# Antibody Fv design review: a Roseibacillus cupin

The target is a cupin type-2 domain-containing protein from Roseibacillus, and the sequence shown may be a single domain of it. The binder is an antibody Fv.

Target sequence: MKISPADAPWSEVSHNVAIRKQVFVSNGEVPNITQFARSVFAPGQVAPGHSHEDMWEVFLVTSGVLTVEVDGAVHRLEAGASITLAPKEVHELRNEGPEELHLTYFGILSSD

Starting design: VH: QVQLVQSGAEVKKPGSSVKVSCKASGGIFSIYVYSWVRQAPGQGLEWMGWIIPFSGRTHYAQKFQGRVTITADESTSTAYMELSSLRSEDTAVYYCARGRLLLKYWGQGTLVTVSS VL: DIQMTQSPSSLSASVGDRVTITCRASQGIGSGLNWYQQKPGKAPKLLIYDASYLQSGVPSRFSGSGSGTDFTLTISSLQPEDFATYYCQQFYSESLTFGQGTKVEIK

The two are predicted to dock like this:
Amino acid sequence: MKISPADAPWSEVSHNVAIRKQVFVSNGEVPNITQFARSVFAPGQVAPGHSHEDMWEVFLVTSGVLTVEVDGAVHRLEAGASITLAPKEVHELRNEGPEELHLTYFGILSSD
Amino acid sequence: QVQLVQSGAEVKKPGSSVKVSCKASGGIFSIYVYSWVRQAPGQGLEWMGWIIPFSGRTHYAQKFQGRVTITADESTSTAYMELSSLRSEDTAVYYCARGRLLLKYWGQGTLVTVSS
Amino acid sequence: DIQMTQSPSSLSASVGDRVTITCRASQGIGSGLNWYQQKPGKAPKLLIYDASYLQSGVPSRFSGSGSGTDFTLTISSLQPEDFATYYCQQFYSESLTFGQGTKVEIK
């Protein structure tokens, strides 16, 4: 059993170091979970287009509006909505709104 | 099936404008990004800009800023590229493509010839 | 804008040869690069996306590698149908840019 406190340390998102995240479950602490975390995008912040070879990612919008671009399409997700991104799907995450965007997310390794 | 069908070839005089259409099928038109890319005879590919139809948001290559206007009509599932103040060096094949991060689906191309 | 420089501008090779084309970005772009093939009179066709992933329907003799500023497209055994011009294209920025192209001729 593990409790991660609400004041867990903040760190940087690798695709944009100005975007902060708070990691509750680190890579490998739970089998196949690469991370369970939350992140906060200030207005105008972007995680530039990228993909992951062997990882699924699931994002839940907890407040604000997420703009996600994937497979040529642009989706806007409001609080309470989620998106699941498959391995090798190139995606870009943006906060195009005037408010902070709060996401909760995890990554899970696909089977070999 | 995804298809992008462009308008036919045009011959224009210097100083005029051209508007090329790109009719899309195979998906919900308004949620996709549409890019415009041109290619002069014997030359490489040159990106011109893109549009997101549901918001109308556009982004243009700096070279074409002020001369290019990209629009979309949701009712006809058609994207448009208009290039003004035409010069002979604007003679090219103009392509529409669906996407920005990946240009997977392309129109057949539209030859625009600018002659004096 | 991010400038993309391809090398070589053209090459001649025989069927069965291994062909390597490089693309250099003027700044780091992560893996944000695609490769396209274009045959005369045709629209470009996506071959490789995000530096290394093979697009559906593309033969396995094509491969891509690299990250940051230096990228490579490889054709492991050149076939007659591979006569074409190849372009790299970055998508890291909102402003897309293409390399100048590499023409591959079968000798």

The site combines strand residues, including E69, A73 to R76, E92 and R94, with loop residues such as P48 to S51, E53, D71, G72, K88 and V90. It offers exposed backbone, small hydrophobic side chains and a mixture of charges.

Binder residues always carry VH or VL, and residues without a chain label belong to the target. Numbering runs sequentially along each chain and follows no antibody scheme. Each variant is compared with its parent, the best design at that point. All structures and binding effects here are computed predictions, and none has been measured experimentally.

## CDR-H1 and the other contact loops

The first variant combines VH I31L, VH L101V and VL D50N. In the parent, VH I31 rests on A73 and shares a backbone hydrogen bond with V74, while VH L101 lies against E69, V90 and H91. VL D50 hydrogen bonds to S51, including its backbone, and touches V90. Modeling suggests that these mutations greatly loosen binding. No reliable bound structure emerges, so the loss cannot be traced to any one of these chemically modest changes.

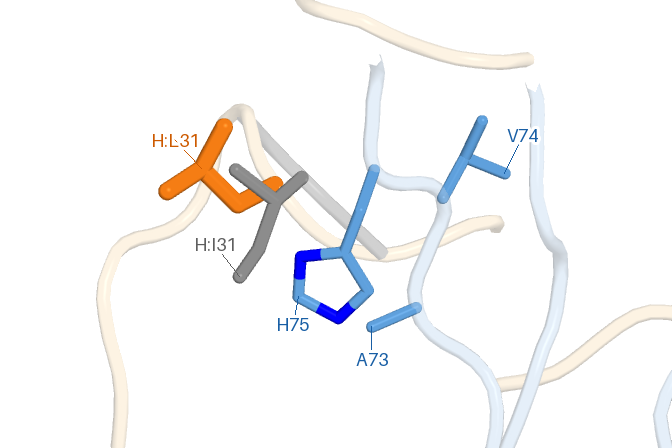
VH I31L is overlaid on the parent's pose near A73, V74 and H75, with the old side chain gray, the new one orange and target residues blue. Each close-up shows one of several predicted models, with close polar atoms joined by dashes; the text counts only contacts that most of the models share.

VH Y32F removes the hydroxyl from a CDR-H1 ring that lies against G72 and A73. The variant is predicted to be affinity-enhancing and becomes the parent. Phenylalanine touches the same residues, so the contacts do not explain the gain, though they suggest that this small nonpolar patch has no need of the hydroxyl.

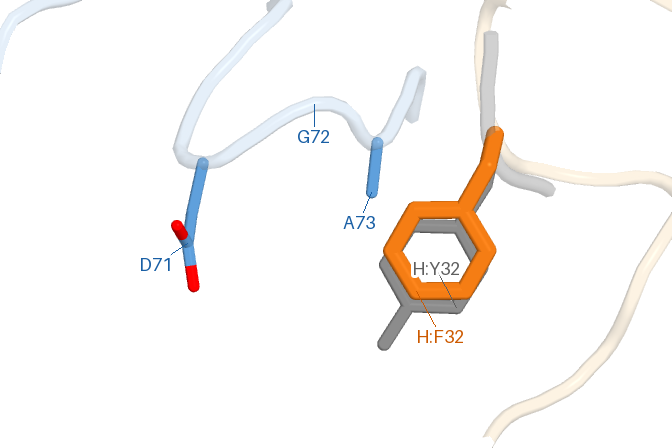
VH Y32F is shown beside target residues D71, G72 and A73.

VH V33A, VH I52L and VH L101R come together. VH V33 makes a main-chain hydrogen bond with G72, VH I52 touches V74, and VH L101 sits against E69, V90 and H91. The predicted call is sharply reduced binding, and the Fv cannot be placed with confidence. A long, charged arginine may fit poorly beside V90 despite the nearby E69, but the other mutations could also be responsible.

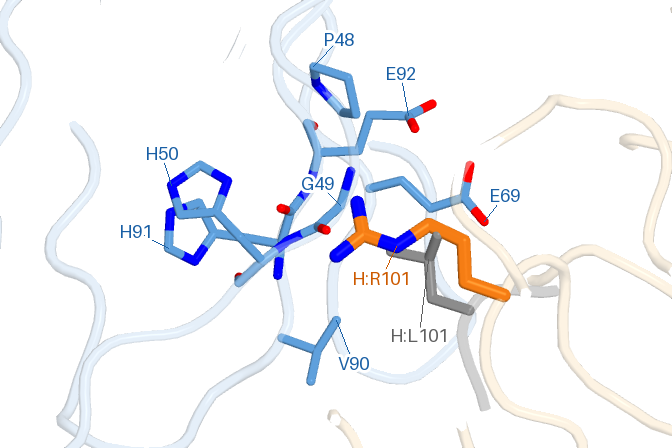
VH L101R is overlaid on the parent's pose among P48, G49, H50, E69, V90, H91 and E92.

## CDR-H3, CDR-L3 and their neighbors

The next variant carries VH F54T, VH R100H and VL Y92L. VH F54 covers V74 and R76, VH R100 forms salt bridges with E69 and E92, and VL Y92 leans on P48. The modeled grip on the target loosens greatly, leaving no dependable pose. Histidine is shorter than arginine and mostly neutral, so lost charge pairing is a plausible cause, although this combination does not isolate it.

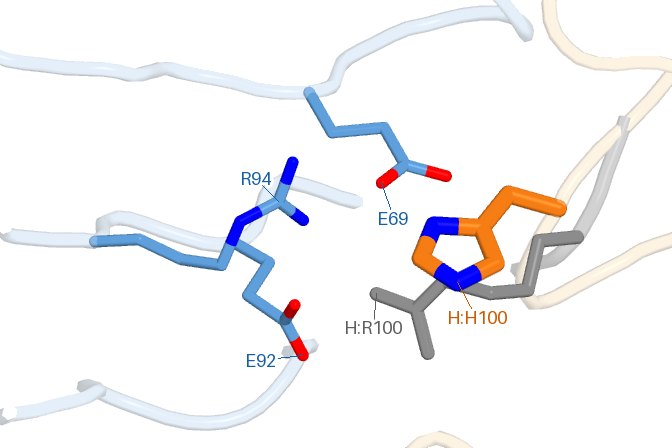
VH R100H is superimposed on the parent's pose beside E69, E92 and R94.

VH R100Y changes only the CDR-H3 arginine, which pairs with E69 and E92 while lying close to the positively charged R94. The model suggests that tyrosine loosens binding severely, and it finds no convincing complex. By inference, attraction to the glutamates outweighs any repulsion from R94, and a neutral ring cannot supply that attraction.

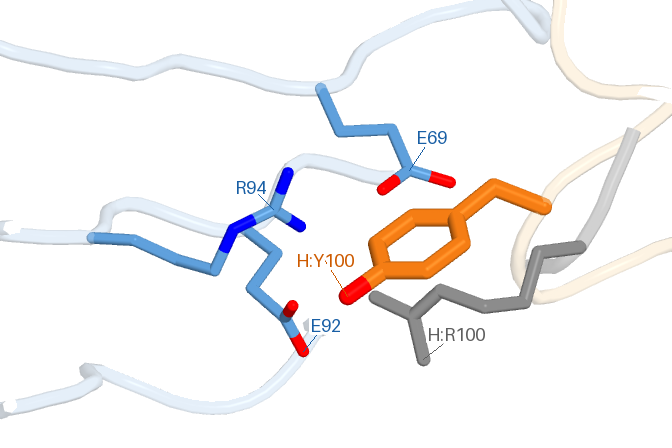
VH R100Y is laid onto the parent's pose with E69, E92 and R94.

VL F91L replaces the CDR-L3 ring that contacts G49 and V90. This variant is predicted to be strongly affinity-lowering, and its placement is uncertain. Leucine is also hydrophobic, so shape probably matters. Glycine leaves its backbone exposed, and a broad, flat ring may cover it better than a branched side chain.

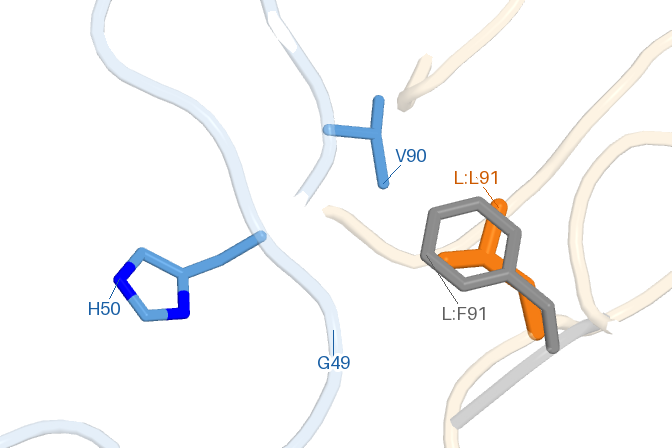
VL F91L is overlaid on the parent's pose next to G49, H50 and V90.

VH R57Y, VH L101R and VL F91S are combined. VH R57 forms a salt bridge with E96 near R94, while VH L101 and VL F91 both touch V90. The prediction is a large reduction in binding, with no trustworthy structure to inspect. Removing a charge pair while making the cover over V90 more polar could explain it, but the individual costs are unknown.

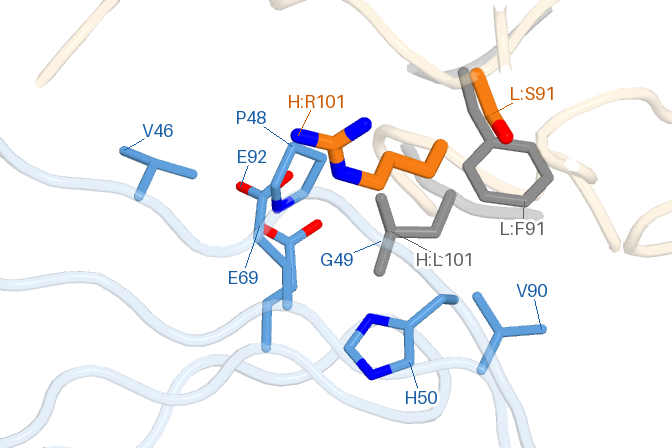
VH L101R and VL F91S are laid onto the parent's pose near V46, P48, G49, H50, E69, V90 and E92.

## The target segment from D71 to V74

VH F32S puts a small polar residue in place of the ring over G72 and A73. The variant's predicted grip loosens. Serine only grazes those residues, and a salt bridge between VH K104 and D71 disappears. VH R98 now touches G72 and hydrogen bonds to the D71 backbone, which apparently does not compensate. The ring's bulk seems useful here.

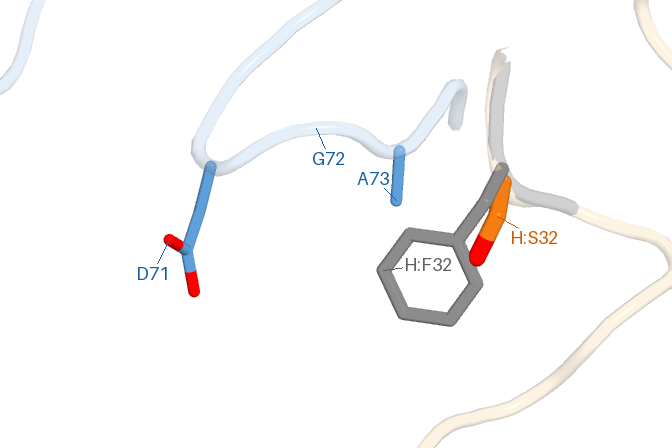
VH F32S is shown with D71, G72 and A73.

Another variant joins VH I31N, VH R57G and VL F91A. In the parent, VH I31 meets A73 and V74, VH R57 pairs with E96, and VL F91 covers G49 and V90. Modeling suggests much looser binding and yields no settled pose. Loss of the VL F91 ring might be enough, given the leucine result, though the VH mutations may add to it.

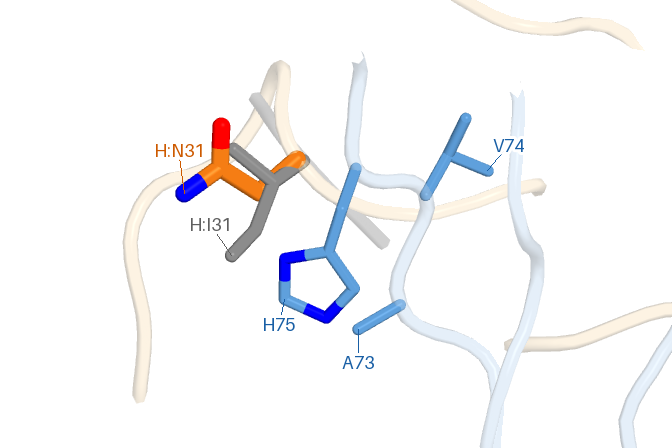
VH I31N is shown near A73, V74 and H75.

## The VL loops and adjoining VH contacts

VL G30Y, VL Y53H and VL Y92L alter each of the VL CDRs. VL G30 has no consistent target contact. VL Y53 lies against E53 and K88 and hydrogen bonds to the E53 backbone, and VL Y92 touches P48. The variant is predicted to be affinity-enhancing, so these mutations join VH Y32F in the parent.

VL Y30 now reaches H15. VL H53 stays against E53 and K88 and hydrogen bonds to S51 and E53, while VL L92 keeps the contact with P48. VH L102 also comes to rest on V90. The added surface at H15 and histidine's compact polar ring are both plausible contributors, but no single mutation can take the credit.

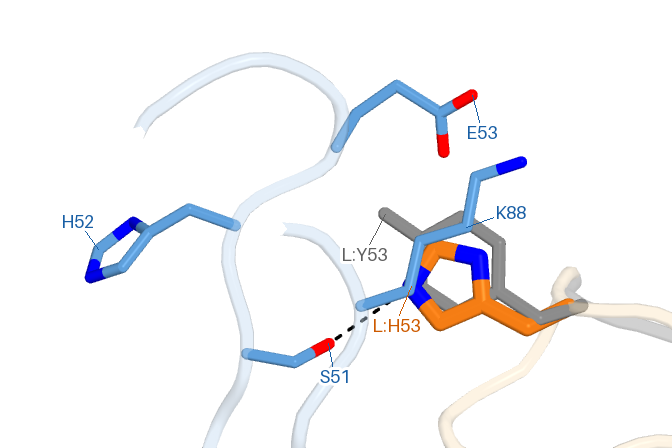
VL Y53H is shown with S51, H52, E53 and K88.

VH F32Y restores the hydroxyl to the ring over G72 and A73. The predicted call is essentially unchanged binding, and the parent keeps phenylalanine. Tyrosine touches the same residues, while VH R100 loses its packing against E69 but retains the salt bridge. The earlier advantage of phenylalanine may therefore depend on the rest of the design.

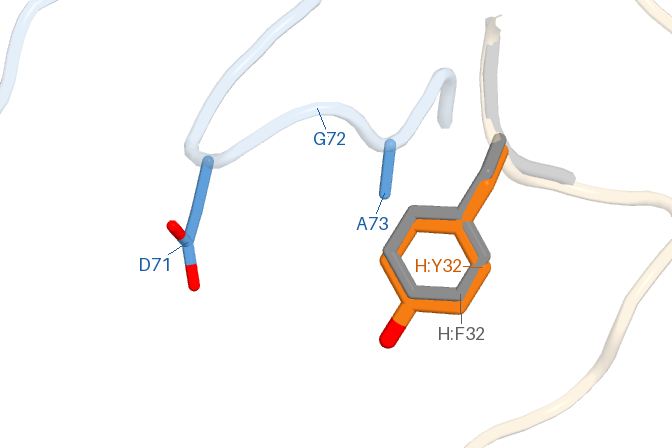
VH F32Y is shown against D71, G72 and A73.

VH R100Y is now made in the current parent, where the arginine still pairs with E69 and E92. The computed grip loosens drastically, again without a credible pose. The remodeled VL contacts do not appear to relieve the need for a positive charge at this position.

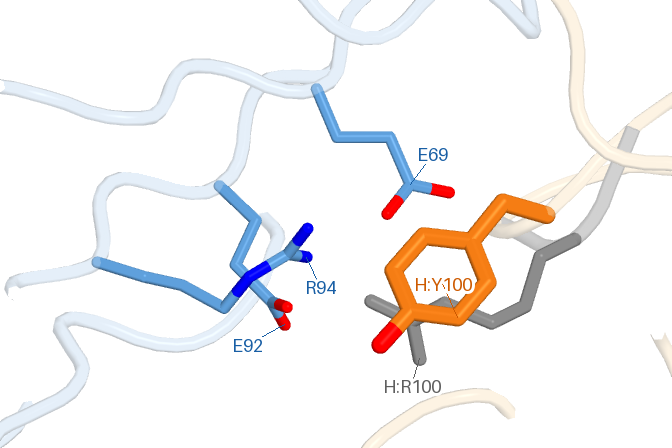
VH R100Y is superimposed on the current parent's pose near E69, E92 and R94.

VL Y49R changes a framework residue that touches V90 and hydrogen bonds to the K88 backbone. The modeled complex suggests that arginine loosens binding. It keeps those interactions and also lies against K88, but VL H53 loses its own contact with K88, and the salt bridge from VH K104 to D71 is lost. A positive charge beside the target's lysine may unsettle the surrounding contacts.

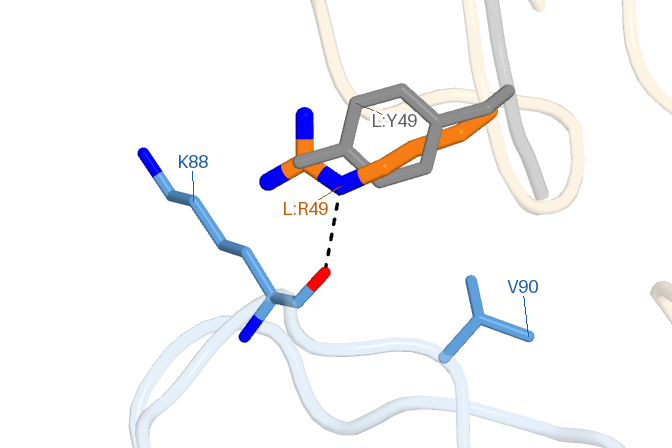
VL Y49R is shown beside K88 and V90.

VH I31L, VH F32L and VL Y30R are made together. The VH residues cover G72 to V74 between them, and VL Y30 rests on H15. This variant is predicted to lower affinity greatly, and its bound arrangement is unresolved. Losing the ring at VH position 32 fits the serine result, but the changes facing A73 and H15 cannot be separated from it.

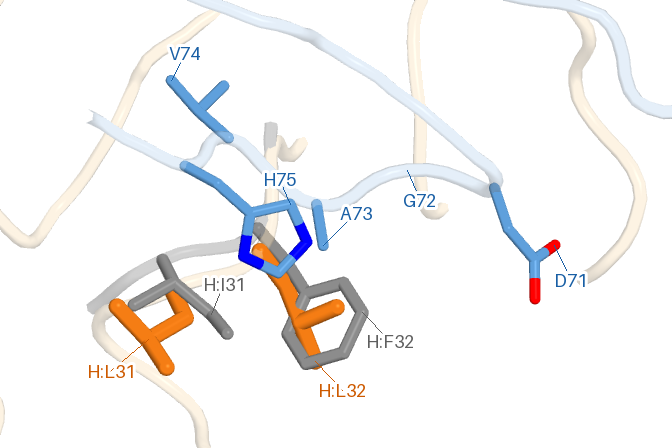
VH I31L and VH F32L are shown along D71, G72, A73, V74 and H75.

## The surface around S51 and V90

VH F54Y, VL D50N and VL F91N form the next variant. VH F54 lies on V74 and R76, VL D50 bonds to S51 and touches V90, and VL F91 covers G49 and V90. The prediction is heavily reduced binding.

VH Y54 has no lasting contact, and VL N91 merely brushes G49 and E92. VL N50 keeps the hydrogen bonds to S51 but packs against H50 and S51 instead of V90. The packing of VL H53 shifts from E53 and K88 to S51 and H52. Lost hydrophobic contact at V90 and V74 is a likely cause, which the surviving hydrogen bonds seem unable to offset.

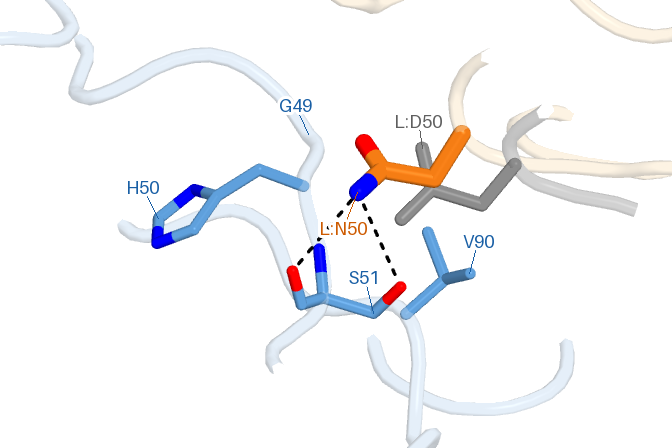
VL D50N is shown with G49, H50, S51 and V90.

VH F54M, VH L102F and VL D50P change the ring on V74 and R76, a CDR-H3 leucine on V90, and the aspartate bonded to S51. The expected grip loosens greatly. Methionine retains V74 and R76, but VH F102 meets D71 instead of V90, and VL P50 touches V90 without bonding to S51.

Elsewhere, VH L101 loses a contact with G49, VH K104 its salt bridge with D71, and VL Y49 its hydrogen bond to K88. Proline lacks aspartate's polar group, and the bulkier phenylalanine may displace CDR-H3. Either could contribute to the loss.

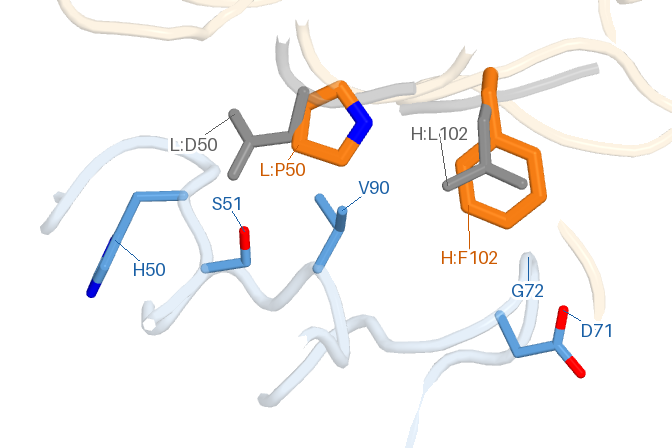
VL D50P and VH L102F are shown with H50, S51, D71, G72 and V90.

VH L102G removes the leucine side chain that touches V90. Modeling suggests far looser binding, with no well-defined complex. Glycine offers nothing to cover the valine and adds flexibility, so it may also disturb the loop that presents VH R100 and VH L101.

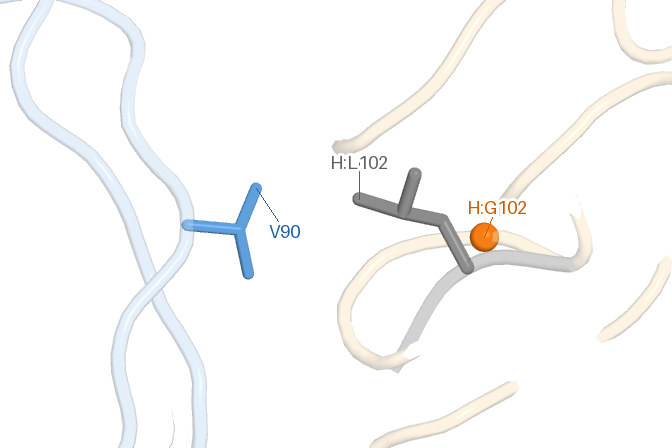
VH L102G is overlaid on the parent's pose beside V90.

## The whole interface

The best design carries VH Y32F, VL G30Y, VL Y53H and VL Y92L. It is predicted to bind far better than the starting design, with moderate confidence in the modeled interface.

Final design: VH: QVQLVQSGAEVKKPGSSVKVSCKASGGIFSIFVYSWVRQAPGQGLEWMGWIIPFSGRTHYAQKFQGRVTITADESTSTAYMELSSLRSEDTAVYYCARGRLLLKYWGQGTLVTVSS VL: DIQMTQSPSSLSASVGDRVTITCRASQGIYSGLNWYQQKPGKAPKLLIYDASHLQSGVPSRFSGSGSGTDFTLTISSLQPEDFATYYCQQFLSESLTFGQGTKVEIK

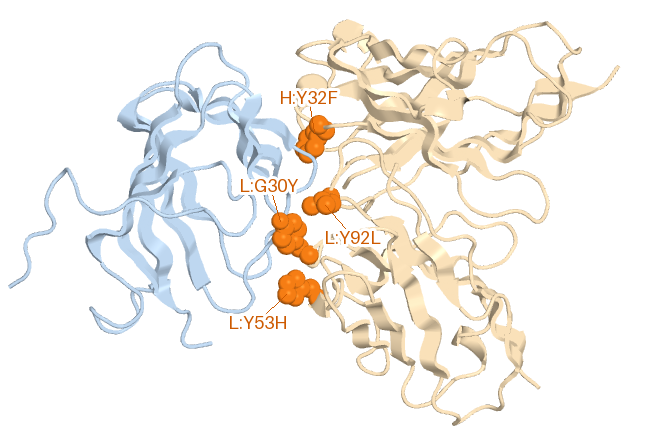
The final complex is shown with the target pale blue, the binder pale orange and the side chains that differ from the start as orange spheres.

The predictions favor a binder that pairs a positive charge with E69 and E92 and surrounds V90 with well-fitted hydrophobic side chains. Single mutations give the clearest support for arginine at VH 100, phenylalanine at VL 91 and leucine at VH 102. They also favor tyrosine over arginine at VL 49, and an aromatic ring at VH 32, where phenylalanine matches or exceeds tyrosine.

Evidence for other positions comes only from combinations. VL Y30, VL H53 and VL L92 are favored as a set, supplying a ring at H15, hydrogen bonds at S51 and E53, and a hydrophobic contact at P48. More tentatively, the predictions support keeping VL D50 for S51, VH R57 for E96, VH L101 beside V90, and the hydrophobic VH I31, VH V33, VH I52 and VH F54 along G72 to R76, with the CDR-H1 backbone hydrogen bonds intact.

On these predictions, the changes to avoid are neutralizing VH R100, giving up the rings at VH 32 or VL 91, cutting VH L102 back to glycine, and adding positive charge beside K88 and V90.